Biochemist: The target is the La-type RNA-binding domain of LHP1 from Cryptococcus neoformans: VPNLDPLRFYVLGQVEYYFSMQNLAMDFFLRQQMDSEGWIDIAMIASFNRIKSLTPETSIVRECMILSNYLEVREDKVRLSGAESHRWVLP

The starting binder is an antibody Fv, numbered sequentially along each chain: VH: EVQLVQSGAEVKKPGESLKISCKGSGYTFTSYFIGWVRQMPGKGLEWMGDIYPRISGAYYSEKFKVQVTISADKSISTAYLQWSSLKASDTAMYYCARTLNEDPLEFAYWGQGTLVTVSS VL: DIVMTQTPLSLSVTPGQPASISCRSSQSFEDIYGDISLHWYLQKPGQSPQLLIYEVSNRFEGVPDRFSGSGSGTDFTLKISRVEAEDVGVYYCMQFYRPPRTFGQGTKVEIK

Where does it sit?

Structural biologist: On a mostly helical surface, with target F9 and Y10 forming an aromatic patch beside polar residues such as Q14 and E16. All structures and outcomes here are computed predictions, untested by experiment.

Biochemist: Would I to M at heavy position 55 be expected to bind less well than the start?

Structural biologist: Yes, far less well in the prediction. Heavy I55 rests against target F9 and L12, whereas the methionine design cannot be placed reliably. A compact, branched side chain may fit better there. The start remains the incumbent.

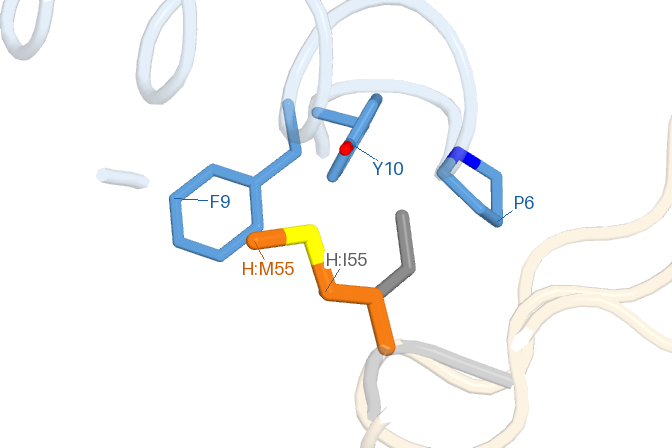
Heavy I to M at position 55, old binder overlaid on the new pose, with the old side chain gray, the new orange, and target P6, F9 and Y10 blue. These views use one predicted model apiece and draw its polar contacts as dashes; the text follows the consensus of the predictions, so the two can differ.

Biochemist: Does N to R at heavy position 101 make a better or worse predicted binder?

Structural biologist: A far better one in the prediction, and it becomes the incumbent. Asparagine lies against target Y17; arginine keeps that contact and adds a hydrogen bond, while heavy E102 leaves Y17. Arginine's longer reach plausibly helps.

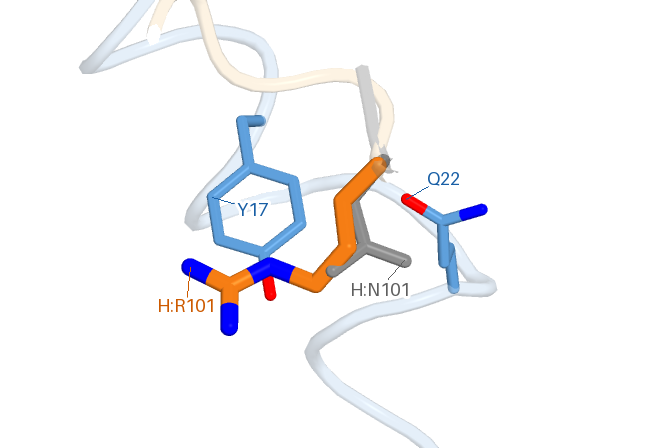
Heavy N to R at position 101, with target Y17 and Q22.

Biochemist: With R to E at light position 98, is modelled binding tightened or loosened?

Structural biologist: Loosened, by the look of the prediction, so arginine stays. It only grazes target S53, while glutamate settles against it. Elsewhere, heavy D103 loses its hydrogen bond to target Q14, but other contacts form, leaving the cost of this charge reversal unexplained.

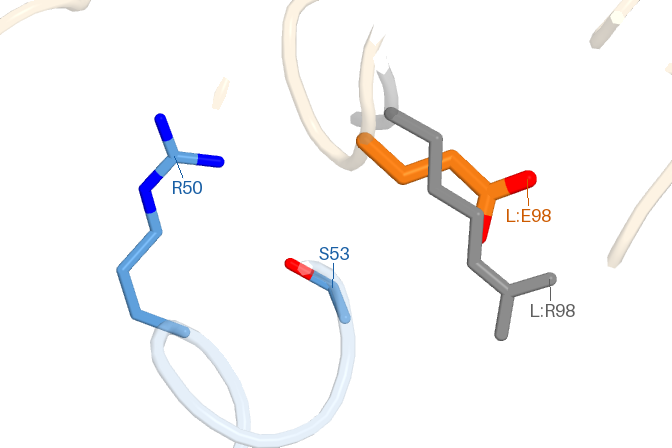
Light R to E at position 98, with target R50 and S53.

Biochemist: Is predicted binding worse or better with Y to W at heavy position 59 and F to Q at light position 96?

Structural biologist: Far worse, as modelled, and the pose changes. Heavy Y59 covers target P6, F9 and Y10; the bulkier tryptophan meets L7 instead. Light F96 contacts target Y10 and makes a backbone hydrogen bond to R50, whereas glutamine bonds to the S53 backbone. Either mutation could unsettle the aromatic patch, and neither is kept.

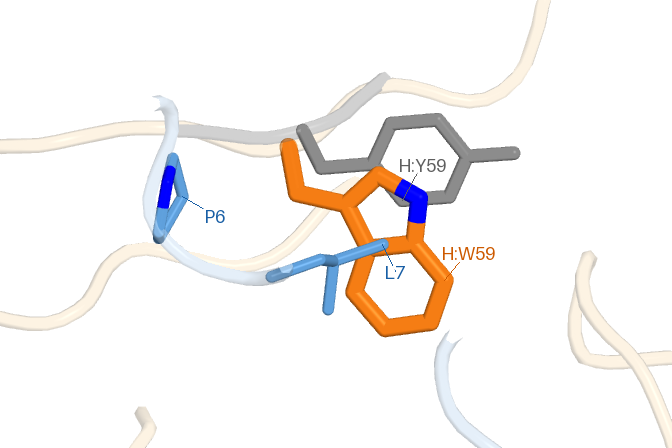
Heavy Y to W at position 59, old binder overlaid on the new pose, with target P6 and L7.

Biochemist: What would you anticipate from Y to L at heavy position 52 with E to F at heavy position 102?

Structural biologist: A large predicted decline, so both are dropped. Heavy Y52 touches target F9 and G13 and hydrogen-bonds to E16; leucine, lacking ring and hydroxyl, keeps only G13. Heavy F102 adds contact with target Y17 but loses the backbone hydrogen bond to Q22. Both losses may matter.

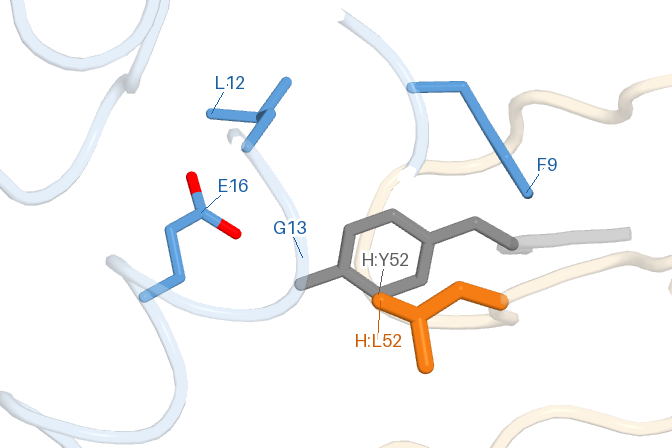
Heavy Y to L at position 52, with target F9, L12, G13 and E16.

Biochemist: Does Y to L at heavy position 52 with E to K at heavy position 102 give a stronger predicted partner?

Structural biologist: No, a far weaker one is predicted, and the incumbent stands. Leucine now retains only target F9, while lysine keeps the backbone bond to target Q22 and reaches Y17. The lost bond to target E16 is a suspect in both leucine designs, though neither isolates it.

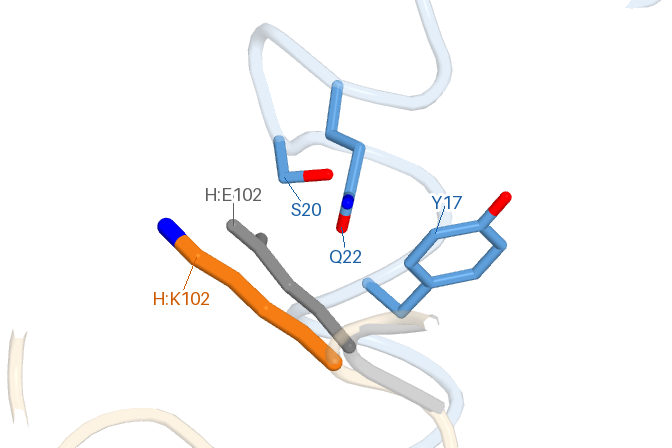
Heavy E to K at position 102, with target Y17, S20 and Q22.

Biochemist: Would E to L at heavy position 102 with Y to K at light position 33 be expected to bind less well?

Structural biologist: Yes, less well as computed, so neither carries forward. Leucine preserves the contacts with target Q22 and adds Y17. Light position 33 trades target N49 and K52 for F48 and a salt bridge to D27. Losses elsewhere, including light Y97's backbone bond to target R50, may outweigh those gains.

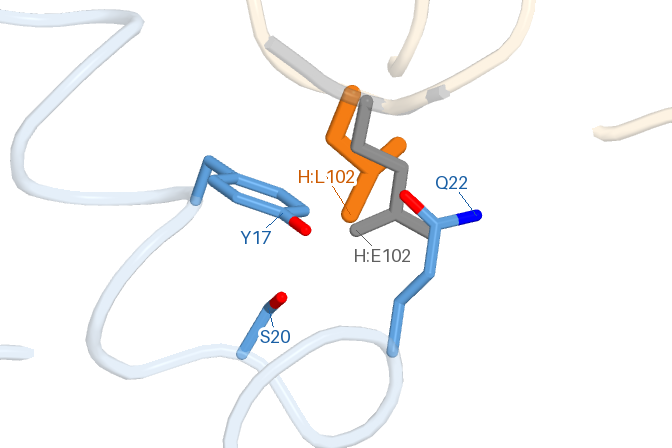
Heavy E to L at position 102, with target Y17, S20 and Q22.

Biochemist: Does E to F at heavy position 102 alone make a better or worse predicted binder?

Structural biologist: A worse one is predicted, so glutamate stays. The ring adds target Y17 and S20 while the Q22 contacts persist. However, heavy D103 loses its bond to target Q14, heavy P104 leaves Q14, and heavy L105 leaves target R50. Accommodating the ring seems to disturb the rest of the loop.

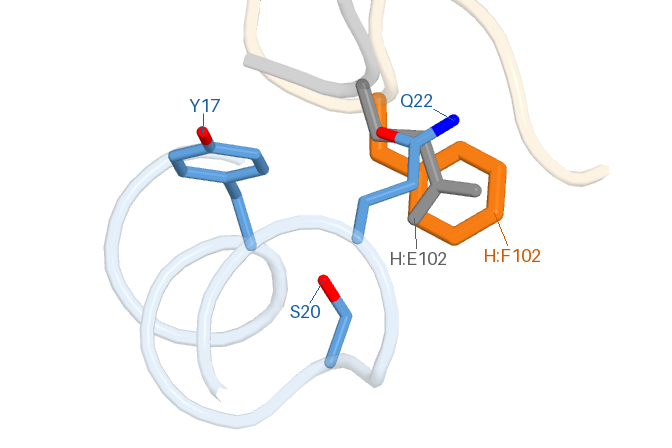
Heavy E to F at position 102, with target Y17, S20 and Q22.

Biochemist: With F to I at heavy position 33 and D to H at light position 31, does modelled binding tighten or loosen?

Structural biologist: It loosens greatly in the prediction, and both are discarded. Heavy F33 spans target F9, Y10 and G13; isoleucine merely brushes the first two. Histidine engages target N49 where aspartate has no stable contact. That apparently cannot replace a broad ring lying over the space glycine leaves, though the mutations' effects are not separated.

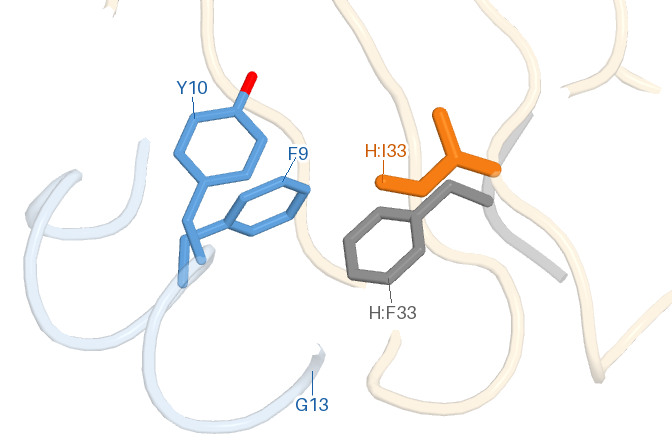
Heavy F to I at position 33, with target F9, Y10 and G13.

Biochemist: What would you anticipate from Y to L at heavy position 59?

Structural biologist: A large predicted decline, so tyrosine stays. Its contacts with target P6, F9 and Y10 vanish, and leucine meets S53 in a different pose. Alongside the tryptophan design, this suggests the patch needs tyrosine's shape rather than just something hydrophobic.

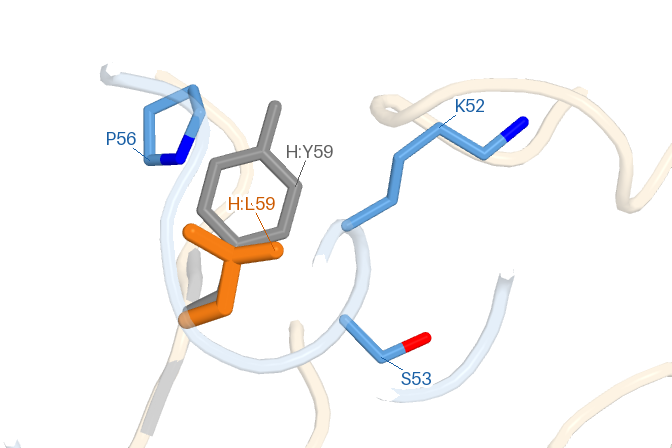
Heavy Y to L at position 59, old binder overlaid on the new pose, with target K52, S53 and P56.

Biochemist: And what do you expect from A to L at heavy position 58 with R to T at light position 98?

Structural biologist: A steep fall in computed binding, leaving the incumbent unchanged. Alanine skims target F9, and arginine skims S53. In an altered pose, leucine meets target P6, while threonine contacts K52 and bonds to its backbone. Either mutation might drive the rearrangement.

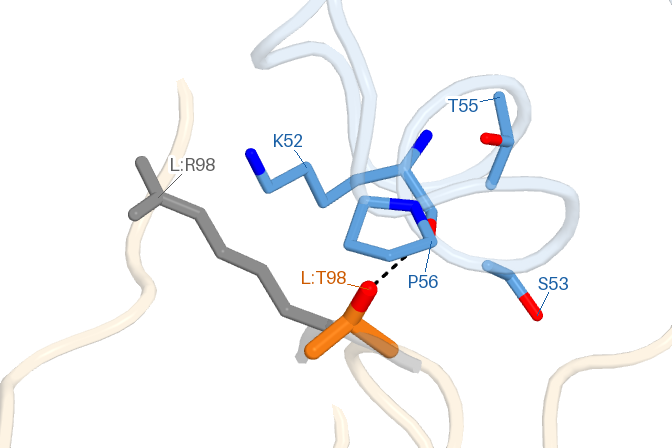
Light R to T at position 98, old binder overlaid on the new pose, with target K52, S53, T55 and P56.

Biochemist: Does D to E at heavy position 103 with I to D at light position 32 give a stronger predicted partner?

Structural biologist: Yes, a stronger one is predicted, and both join the incumbent. Glutamate keeps aspartate's hydrogen bond to target Q14 and contact with Y17, and also lies against Q14, plausibly through its extra methylene. Light position 32 grazes target N49 either way. Neither mutation can take sole credit.

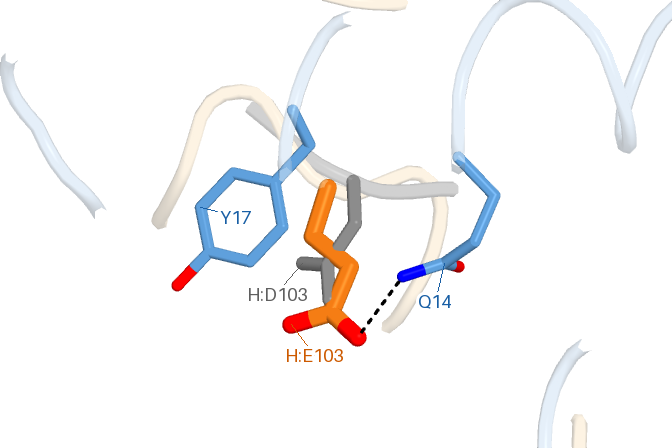
Heavy D to E at position 103, with target Q14 and Y17.

Biochemist: Would Y to D at light position 33 with R to K at light position 98 be expected to bind less well?

Structural biologist: No, it is predicted to bind better and becomes the incumbent. Light position 33 has no persistent contact just before or after this change. Lysine keeps the positive charge and sits more fully against target S53. Aspartate might complement target R50 and K52 from a distance, but the contacts explain little.

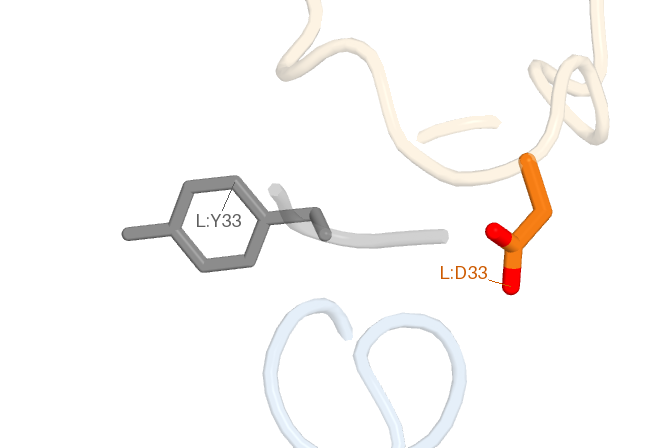
Light Y to D at position 33, old binder overlaid on the new pose, with no target residue near enough to draw.

Biochemist: Do S to D at heavy position 31 and Y to F at light position 97 make a better or worse predicted binder?

Structural biologist: Neither; predicted binding stays comparable, and the incumbent holds. Aspartate brushes target Y70, where serine makes no lasting contact. Light position 97 keeps its backbone bond to target R50 and exchanges the one to S53 for packing, so its hydroxyl seems dispensable.

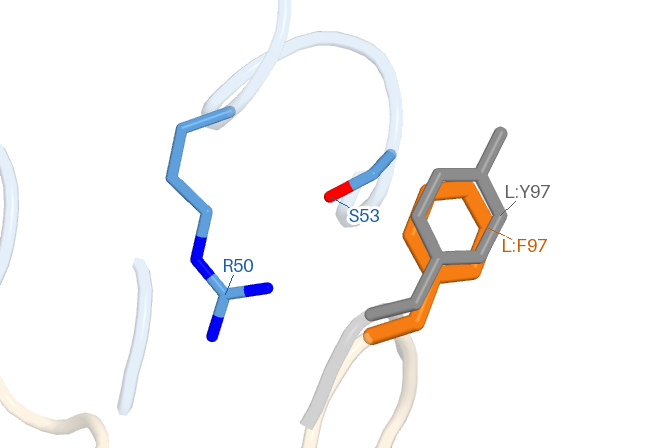
Light Y to F at position 97, with target R50 and S53.

Biochemist: With E to L at heavy position 102 and D to K at light position 32, is modelled binding tightened or loosened?

Structural biologist: Slightly loosened in the prediction, so neither is kept. Leucine again holds target Q22 and adds Y17. Light D32 now rests against target N49, which lysine only skims. Positive charge may be unwelcome near target R50, though leucine could also be responsible.

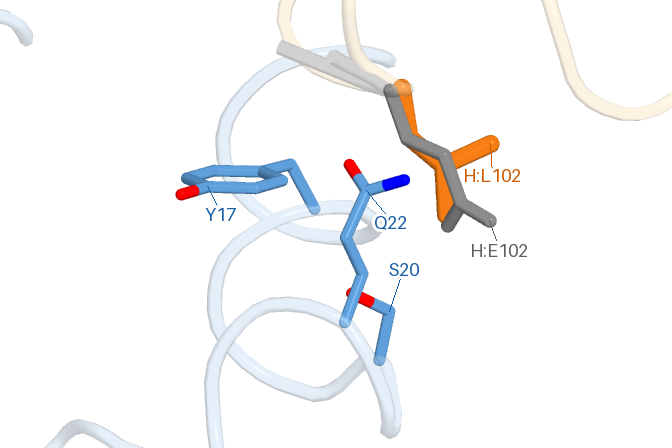
Heavy E to L at position 102, with target Y17, S20 and Q22.

Biochemist: Is predicted binding worse or better with Y to D at light position 97?

Structural biologist: Neither; it is modelled as about unchanged, and tyrosine stays. The backbone bond to target R50 survives while the one to S53 goes. Reliance on the backbone may explain why such different side chains are tolerated.

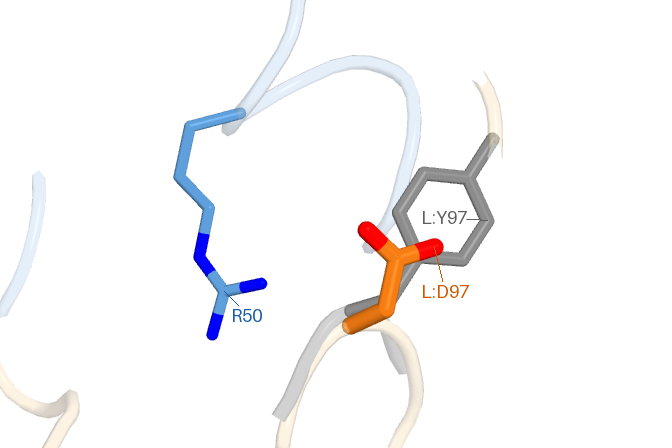
Light Y to D at position 97, with target R50.

Biochemist: Which design is best overall?

Structural biologist: The one carrying heavy R101 and E103 with light D32, D33 and K98, predicted to bind far better than the start, with a confidently modelled interface: VH: EVQLVQSGAEVKKPGESLKISCKGSGYTFTSYFIGWVRQMPGKGLEWMGDIYPRISGAYYSEKFKVQVTISADKSISTAYLQWSSLKASDTAMYYCARTLREEPLEFAYWGQGTLVTVSS VL: DIVMTQTPLSLSVTPGQPASISCRSSQSFEDDDGDISLHWYLQKPGQSPQLLIYEVSNRFEGVPDRFSGSGSGTDFTLKISRVEAEDVGVYYCMQFYKPPRTFGQGTKVEIK

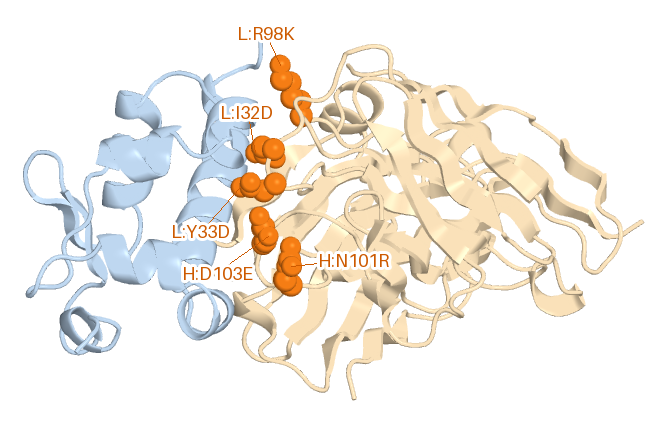
The final complex, target pale blue and binder pale orange, with side chains that differ from the start as orange spheres.

Biochemist: What does this target want from a binder?

Structural biologist: The predictions favor heavy F33, Y52 and Y59, branched heavy I55 and light F96 around target F9 and Y10, with heavy Y52 and R54 as polar partners for target E16. They favor long, charged side chains at heavy positions 101 to 103, facing target Q14, Y17 and Q22. Heavy R101 is the clearest single gain, although it ends up against Q22 rather than bonded to Y17.

In the light chain, they lean toward acidic residues at 32 and 33 and a basic one at 98, mostly on evidence from paired mutations, while 97 is tolerant. They disfavor resizing the central aromatics, methionine at heavy 55, and trading heavy E102 for a hydrophobic residue, even when that adds contacts.